User: The target is an XRE family transcriptional regulator from Nevskiaceae: MPRSRKSRYADEYRVLLELLADARIASGITQVELSKKTGTSQGMLSKIERGVVRIDMADLLDYIDGIGADPIAFMTSYLKAIGWKPSGKKRKS

The starting nanobody, numbered sequentially along its chain, is: QVQLQESGGGLVQAGGSLRLSCAASGSVTSDNPMGWYRQAPGKQREFVAISAATYTGYAGSVKGRFTISRDNAKNTVYLQMNSLEPEDTAVYYCNVFHDSERYWGQGTQVTVSA

The two are predicted to dock like this:
Amino acid sequence: MPRSRKSRYADEYRVLLELLADARIASGITQVELSKKTGTSQGMLSKIERGVVRIDMADLLDYIDGIGADPIAFMTSYLKAIGWKPSGKKRKS
Amino acid sequence: QVQLQESGGGLVQAGGSLRLSCAASGSVTSDNPMGWYRQAPGKQREFVAISAATYTGYAGSVKGRFTISRDNAKNTVYLQMNSLEPEDTAVYYCNVFHDSERYWGQGTQVTVSA
Repeated sequence: MPRSRKSRYADEYRVLLELLADARIASGITQVELSKKTGTSQGMLSKIERGVVRIDMADLLDYIDGIGADPIAFMTSYLKAIGWKPSGKKRKS
Repeated sequence: QVQLQESGGGLVQAGGSLRLSCAASGSVTSDNPMGWYRQAPGKQREFVAISAATYTGYAGSVKGRFTISRDNAKNTVYLQMNSLEPEDTAVYYCNVFHDSERYWGQGTQVTVSA
């Protein structure tokens, strides 16, 4: 059964949140500590991690930086996690 | 349809070591984030370690004692567990993010006796 566009977005967004949570825990940074580094309240960080409030790109970059992770490395892992592929032509051989 | 096959669990005395293995089906590539979670009786499943394309990470409770590694040729992730403590007793679950899903293995029991 083919996935709908809404279902695919929900799955991709859930993966983002799960990878973010894994990355924060791996960094040893608590939500309270991250709130001090980013200026986003601890309550808001909790809502973001639970999927209650969406995170925009700027806040995402601040989050990744605040836990001491490399945004390029994190985004690479996320793209691999969702199987993202460019819609363009095949690579030249 | 990702399949994960865990092995290496068992009974060990405190201070001992175990090495867990998790082989992933061929659709998983070396860049897919893979890792380990664990669940002790009556507790929630908790993060242990992750191996992603360009980084690794560990829960604070296992840092310095556990090492995650990856054999890309075998599509297998390992968890070397040293200086084991009774508090490490749990079912250890391999997981991988593939195609917008997180897949879980069946789990392997690790029991650390005093």

Nothing here has been measured; all structures and effects on binding are a model's predictions.

Does R102->G in the binder's CDR3 leave binding unchanged?

Expert: No, predicted binding falls sharply. R102 forms salt bridges with the target's E18 and D22, two acidic residues a helical turn apart. Glycine has neither the charge nor the reach to replace them, which probably explains why the variant cannot be placed reliably on the target.

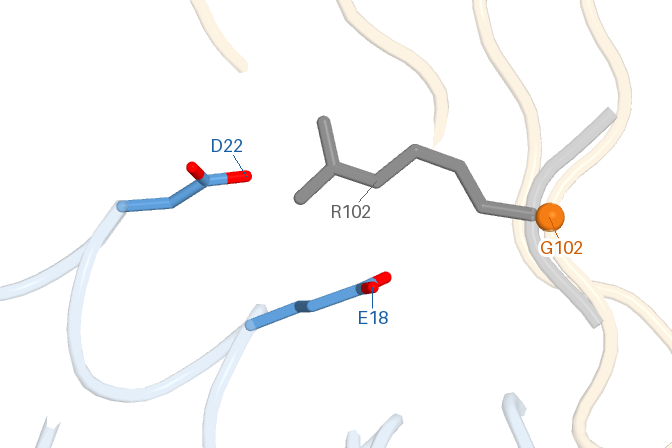
R102->G laid onto the earlier design's pose near target E18 and D22, with the old side chain gray, the new one orange and target residues blue. In every panel, a dashed line is a polar contact in that particular model; the text follows the consensus of the predictions, so the two can differ.

User: Relative to the running best, would A53->I in CDR2 with S100->I in CDR3 be expected to raise or lower binding?

Expert: Lower it greatly, most likely. A53 only grazes target T76 and S77, while S100 rests against target D11 and shares a backbone hydrogen bond with A81. With both isoleucines, no dependable binding mode emerges. A bulky branched side chain may crowd either site, but the blame cannot be divided.

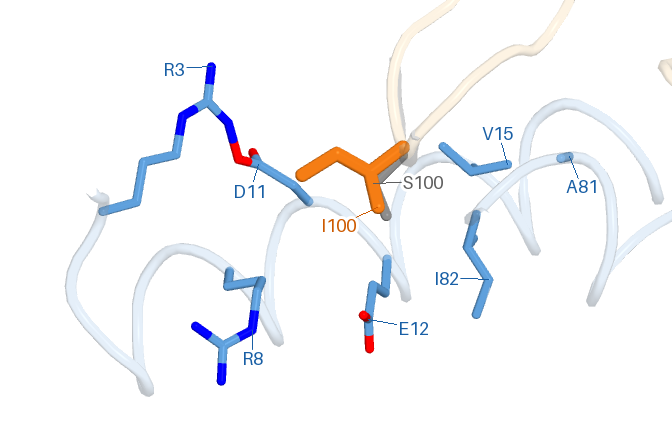
S100->I with target residues including D11, E12, A81 and I82.

User: Would the variant with F97->P and E101->D, both in CDR3, be preferred over the running best?

Expert: No, the starting design is predicted to bind far better. F97 lies against target V15, E18, L19 and A81, and E101 sits near the like-charged target D11. The variant has no convincing placement. Proline removes the aromatic ring and constrains the backbone, a plausible cause, though the aspartate may contribute.

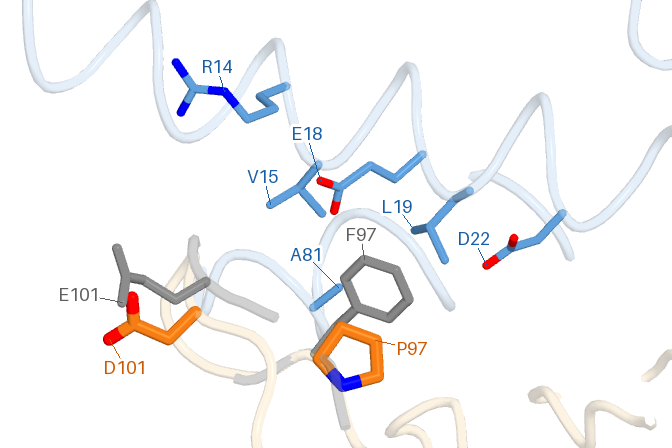
F97->P and E101->D with target residues including V15, E18, L19 and A81.

User: Do T54->M and T56->N in CDR2 leave binding unchanged?

Expert: No, predicted binding goes up, and both mutations enter the running best. T54 only brushes target A73, whereas the longer, flexible methionine settles against A73 and T76. Binder P33 also gains contact with target K80. Position 56 makes no lasting contact with either side chain, so methionine seems the likelier contributor, but this step does not separate them.

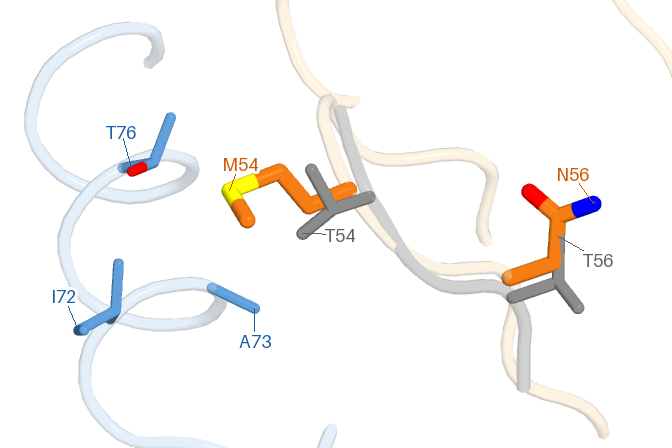
T54->M and T56->N with target I72, A73 and T76.

User: Would S30->P in CDR1 be expected to raise or lower binding?

Expert: Neither; it would likely stay about the same. Serine and proline both lack a persistent contact with the target here, and the loop appears to tolerate the stiffer residue. The running best keeps S30.

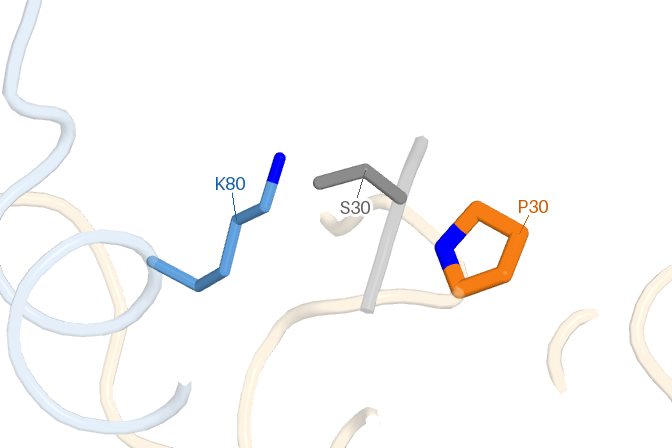
S30->P with target K80.

User: Would the S100->A variant be preferred over the running best?

Expert: Yes, it is predicted to bind better, and A100 is carried forward. Serine touches target D11 and E12 and makes a backbone hydrogen bond with A81. Alanine keeps all of these, adds contact with target R8 and I82, and bonds to R3 through a backbone group. Next door, binder D99 gains backbone hydrogen bonds with target R3 and R8, plus a salt bridge with R8. Dropping the hydroxyl may let the loop nestle closer to the nonpolar I82.

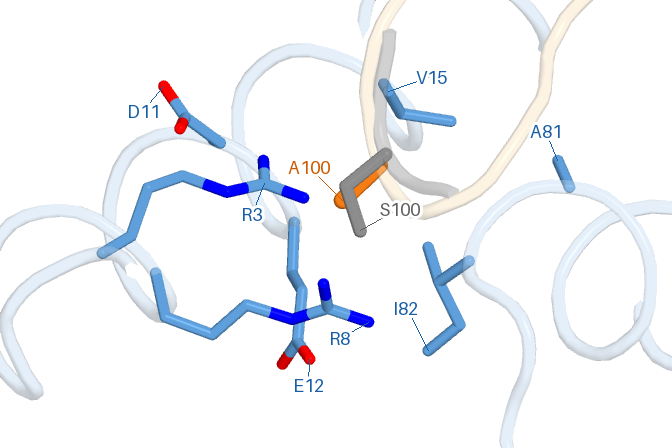
S100->A with target residues including R3, R8, D11, E12 and I82.

User: Do P33->E in CDR1 and R102->H in CDR3 leave binding unchanged?

Expert: No, computed binding drops steeply. P33 sits against target L19, S77, K80 and A81, and R102 pairs with target E18 and D22; the variant finds no trustworthy fit. Glutamate brings charge to a partly nonpolar patch, and histidine is shorter than arginine and mostly neutral, so either could be responsible.

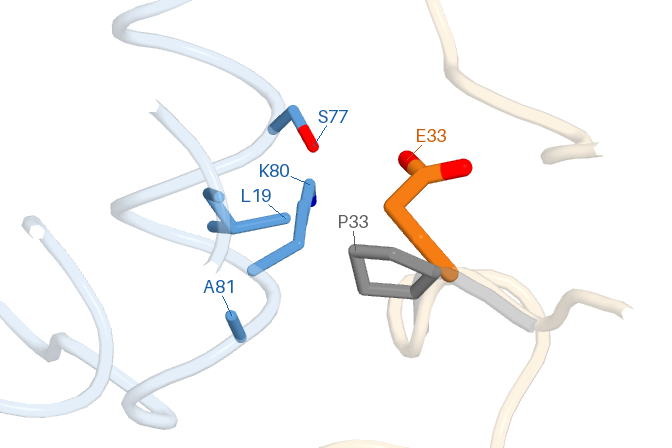
P33->E laid onto the earlier design's pose near target L19, S77, K80 and A81.

User: Would P33->G alone be expected to raise or lower binding?

Expert: Lower it a great deal, most likely. Glycine gives up the ring that meets target L19, S77, K80 and A81, and the model can no longer position the binder with confidence. Proline probably both fills this space and holds CDR1 in shape.

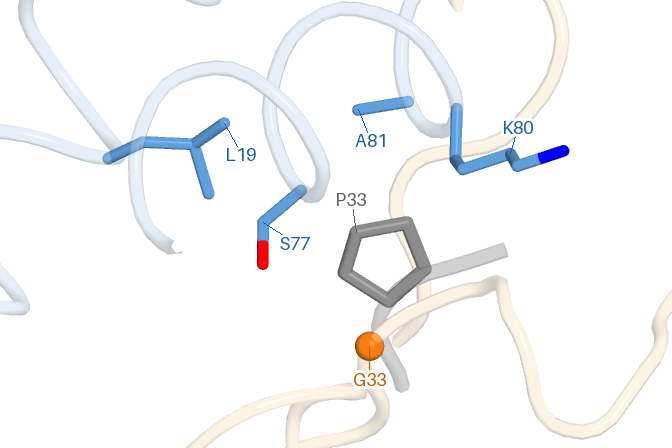
P33->G with target L19, S77, K80 and A81.

User: Would the F97->I variant be preferred for engaging the target?

Expert: No, the running best is predicted to bind much better. Isoleucine retains target V15, L19 and A81 but misses E18. CDR1 also suffers: N32 loses its hydrogen bond to the target K80 backbone, and P33 loses S77 and K80. New contacts from binder A53 to K80 and M54 to S77 apparently do not compensate. Being hydrophobic seems insufficient here without the ring's shape.

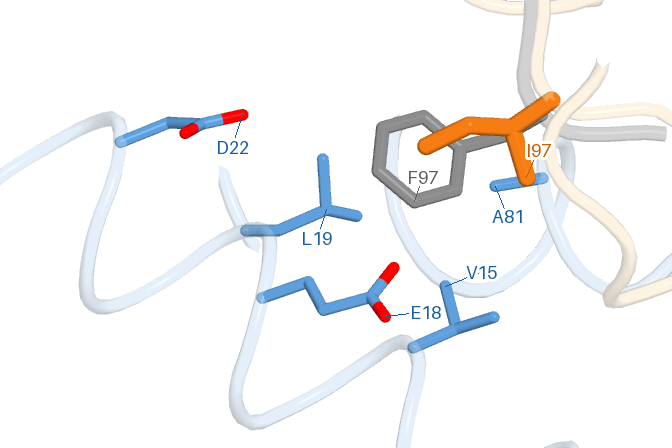
F97->I with target V15, E18, L19, D22 and A81.

User: Does Y55->G in CDR2 leave binding unchanged?

Expert: No, modelled binding improves, and G55 joins the running best. Tyrosine leans on target A73 and S77, while glycine makes no stable contact. However, binder A53 now lies against target T76 and S77 and gains a backbone hydrogen bond with S77. A few contacts go: binder M54 with target T76, E101 with R3, and the D99 hydrogen bond with R8. Less bulk or a freer backbone may let CDR2 seat better on the helix.

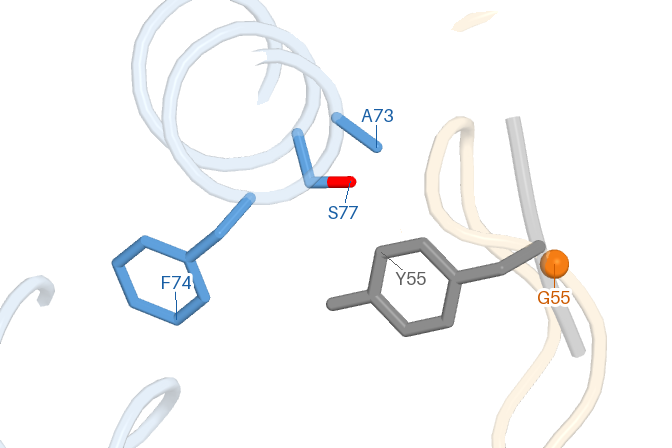
Y55->G with target A73, F74 and S77.

User: Relative to the running best, would F97->W be expected to raise or lower binding?

Expert: Lower it, most likely. Tryptophan touches the same target residues as phenylalanine, V15, E18, L19 and A81, but binder M54 loses its contact with L19. The larger ring may disturb the fit around that leucine, which both binder residues share in the running best.

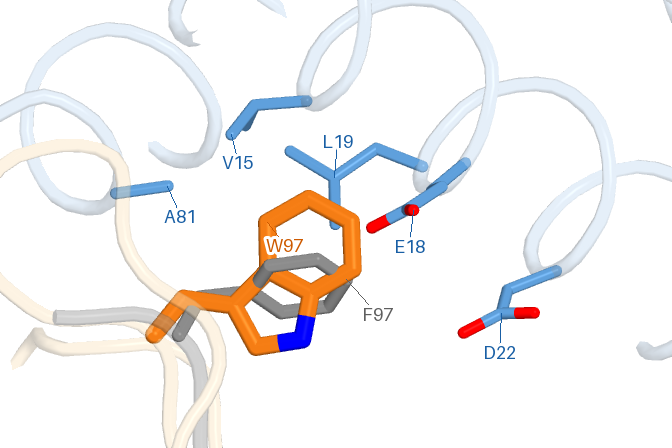
F97->W with target V15, E18, L19, D22 and A81.

User: Would the A53->N variant be preferred over the running best?

Expert: No; neither is predicted to bind appreciably better, so A53 stays. Asparagine keeps alanine's contacts with target T76 and S77, including the backbone hydrogen bond. Elsewhere, binder A100 gains contact with target R8 while M54 stops resting on S77. The amide seems to be accommodated without adding anything useful.

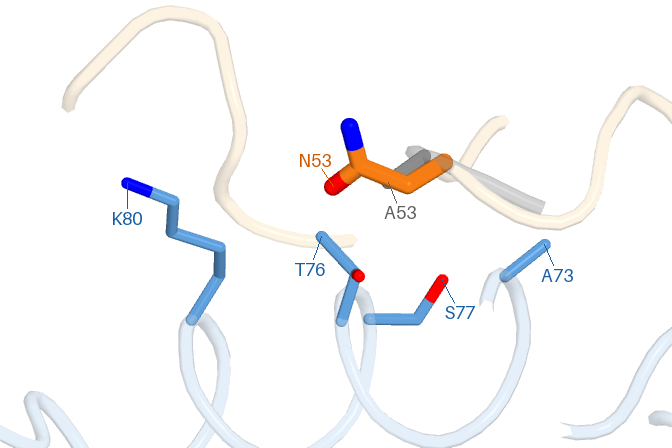
A53->N with target A73, T76, S77 and K80.

User: Does F97->V leave binding unchanged?

Expert: No, predicted binding is far weaker. Valine reaches only target V15 and A81, giving up E18 and L19. Binder Y37 also stops lying against target D22, and M54 loses L19. Binder E101 is no longer close to the like-charged D11, but that relief seems minor beside an underfilled hydrophobic patch.

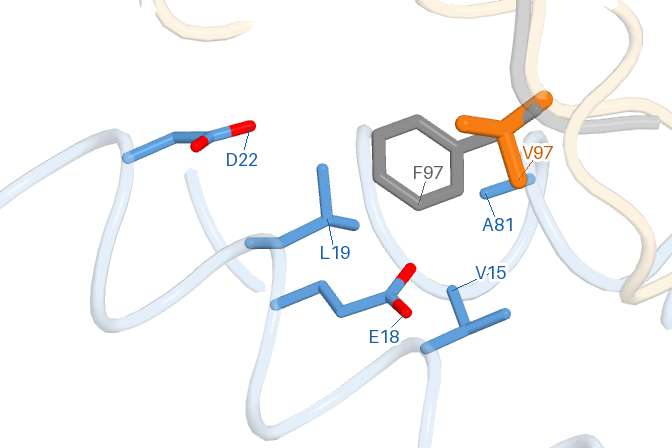
F97->V with target V15, E18, L19, D22 and A81.

User: Would D31->E in CDR1 be expected to raise or lower binding?

Expert: Neither; little change is expected, and the running best keeps D31. Both acids lie against target K80 and form a salt bridge with it, the flexible lysine presumably adapting to either length. Binder D99 regains a backbone hydrogen bond with target R8, to no evident benefit.

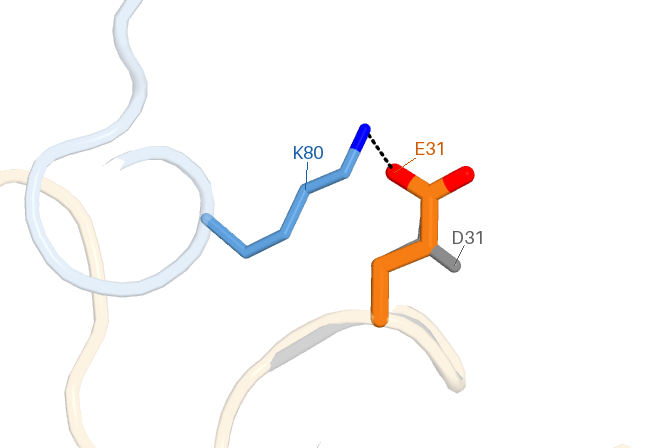
D31->E with target K80.

User: Would the F97->Q variant be preferred for engaging the target?

Expert: No, the running best is far ahead in predicted binding. Phenylalanine covers target V15, E18, L19 and A81, whereas the glutamine variant yields no reliable complex. A flexible polar amide is probably a poor partner for this mostly nonpolar surface.

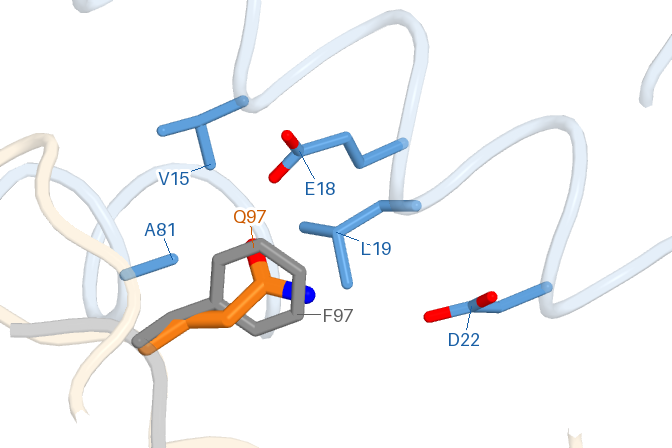
F97->Q with target V15, E18, L19, D22 and A81.

User: Do N32->D in CDR1 and R102->T in CDR3 leave binding unchanged?

Expert: No, predicted binding falls heavily. N32 hydrogen-bonds to the target K80 backbone, and R102 bridges target E18 and D22; after the mutations, the binder's placement is uncertain. Aspartate lacks asparagine's hydrogen-bond donor, and threonine cannot form salt bridges. Since R102->G was damaging alone, losing arginine may be enough, leaving the effect of N32->D unresolved.

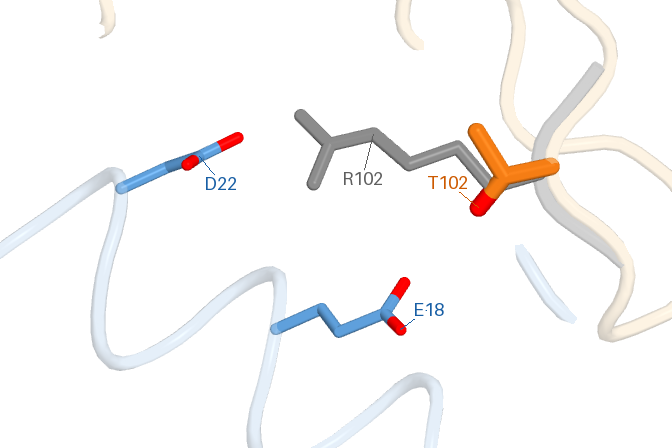
R102->T laid onto the earlier design's pose near target E18 and D22.

User: Which design is best overall, and what does this target want from a binder?

Expert: The best carries T54->M, Y55->G, T56->N and S100->A. It is predicted to bind far better than the start, with a confidently modelled interface.

Its sequence is: QVQLQESGGGLVQAGGSLRLSCAASGSVTSDNPMGWYRQAPGKQREFVAISAAMGNGYAGSVKGRFTISRDNAKNTVYLQMNSLEPEDTAVYYCNVFHDAERYWGQGTQVTVSA

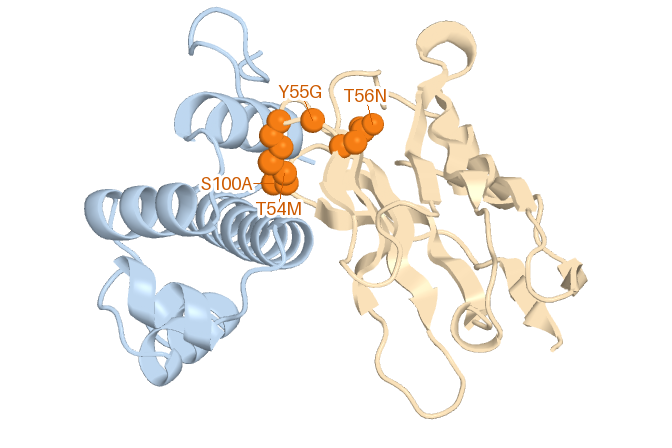
The whole final complex, with the target pale blue, the binder pale orange and side chains that differ from the start as orange spheres.

The predictions favor a nonpolar core on the target's helices, flanked by matched charges. Binder position 97 wants phenylalanine over target V15, E18, L19 and A81; smaller, polar and larger replacements all fare worse. They also favor proline at 33, against target K80 and A81, and arginine at 102, paired with target E18 and D22.

In CDR2, they favor glycine at 55 beside methionine at 54, which arrived together with N56 and ends up touching target L19, A23, A73, F74 and S77. In CDR3, a small nonpolar alanine suits position 100, where it and D99 make backbone hydrogen bonds with target A81.

At the edges, either acid at 31 pairs with target K80, and positions 30 and 53 tolerate proline and asparagine respectively. Framework residues Y37, F47 and K63 engage the target's D22 to A26 stretch, but no step varies them. The changes to avoid, by these predictions, are reshaping the ring at 97, removing the proline at 33 and giving up the long positive side chain at 102.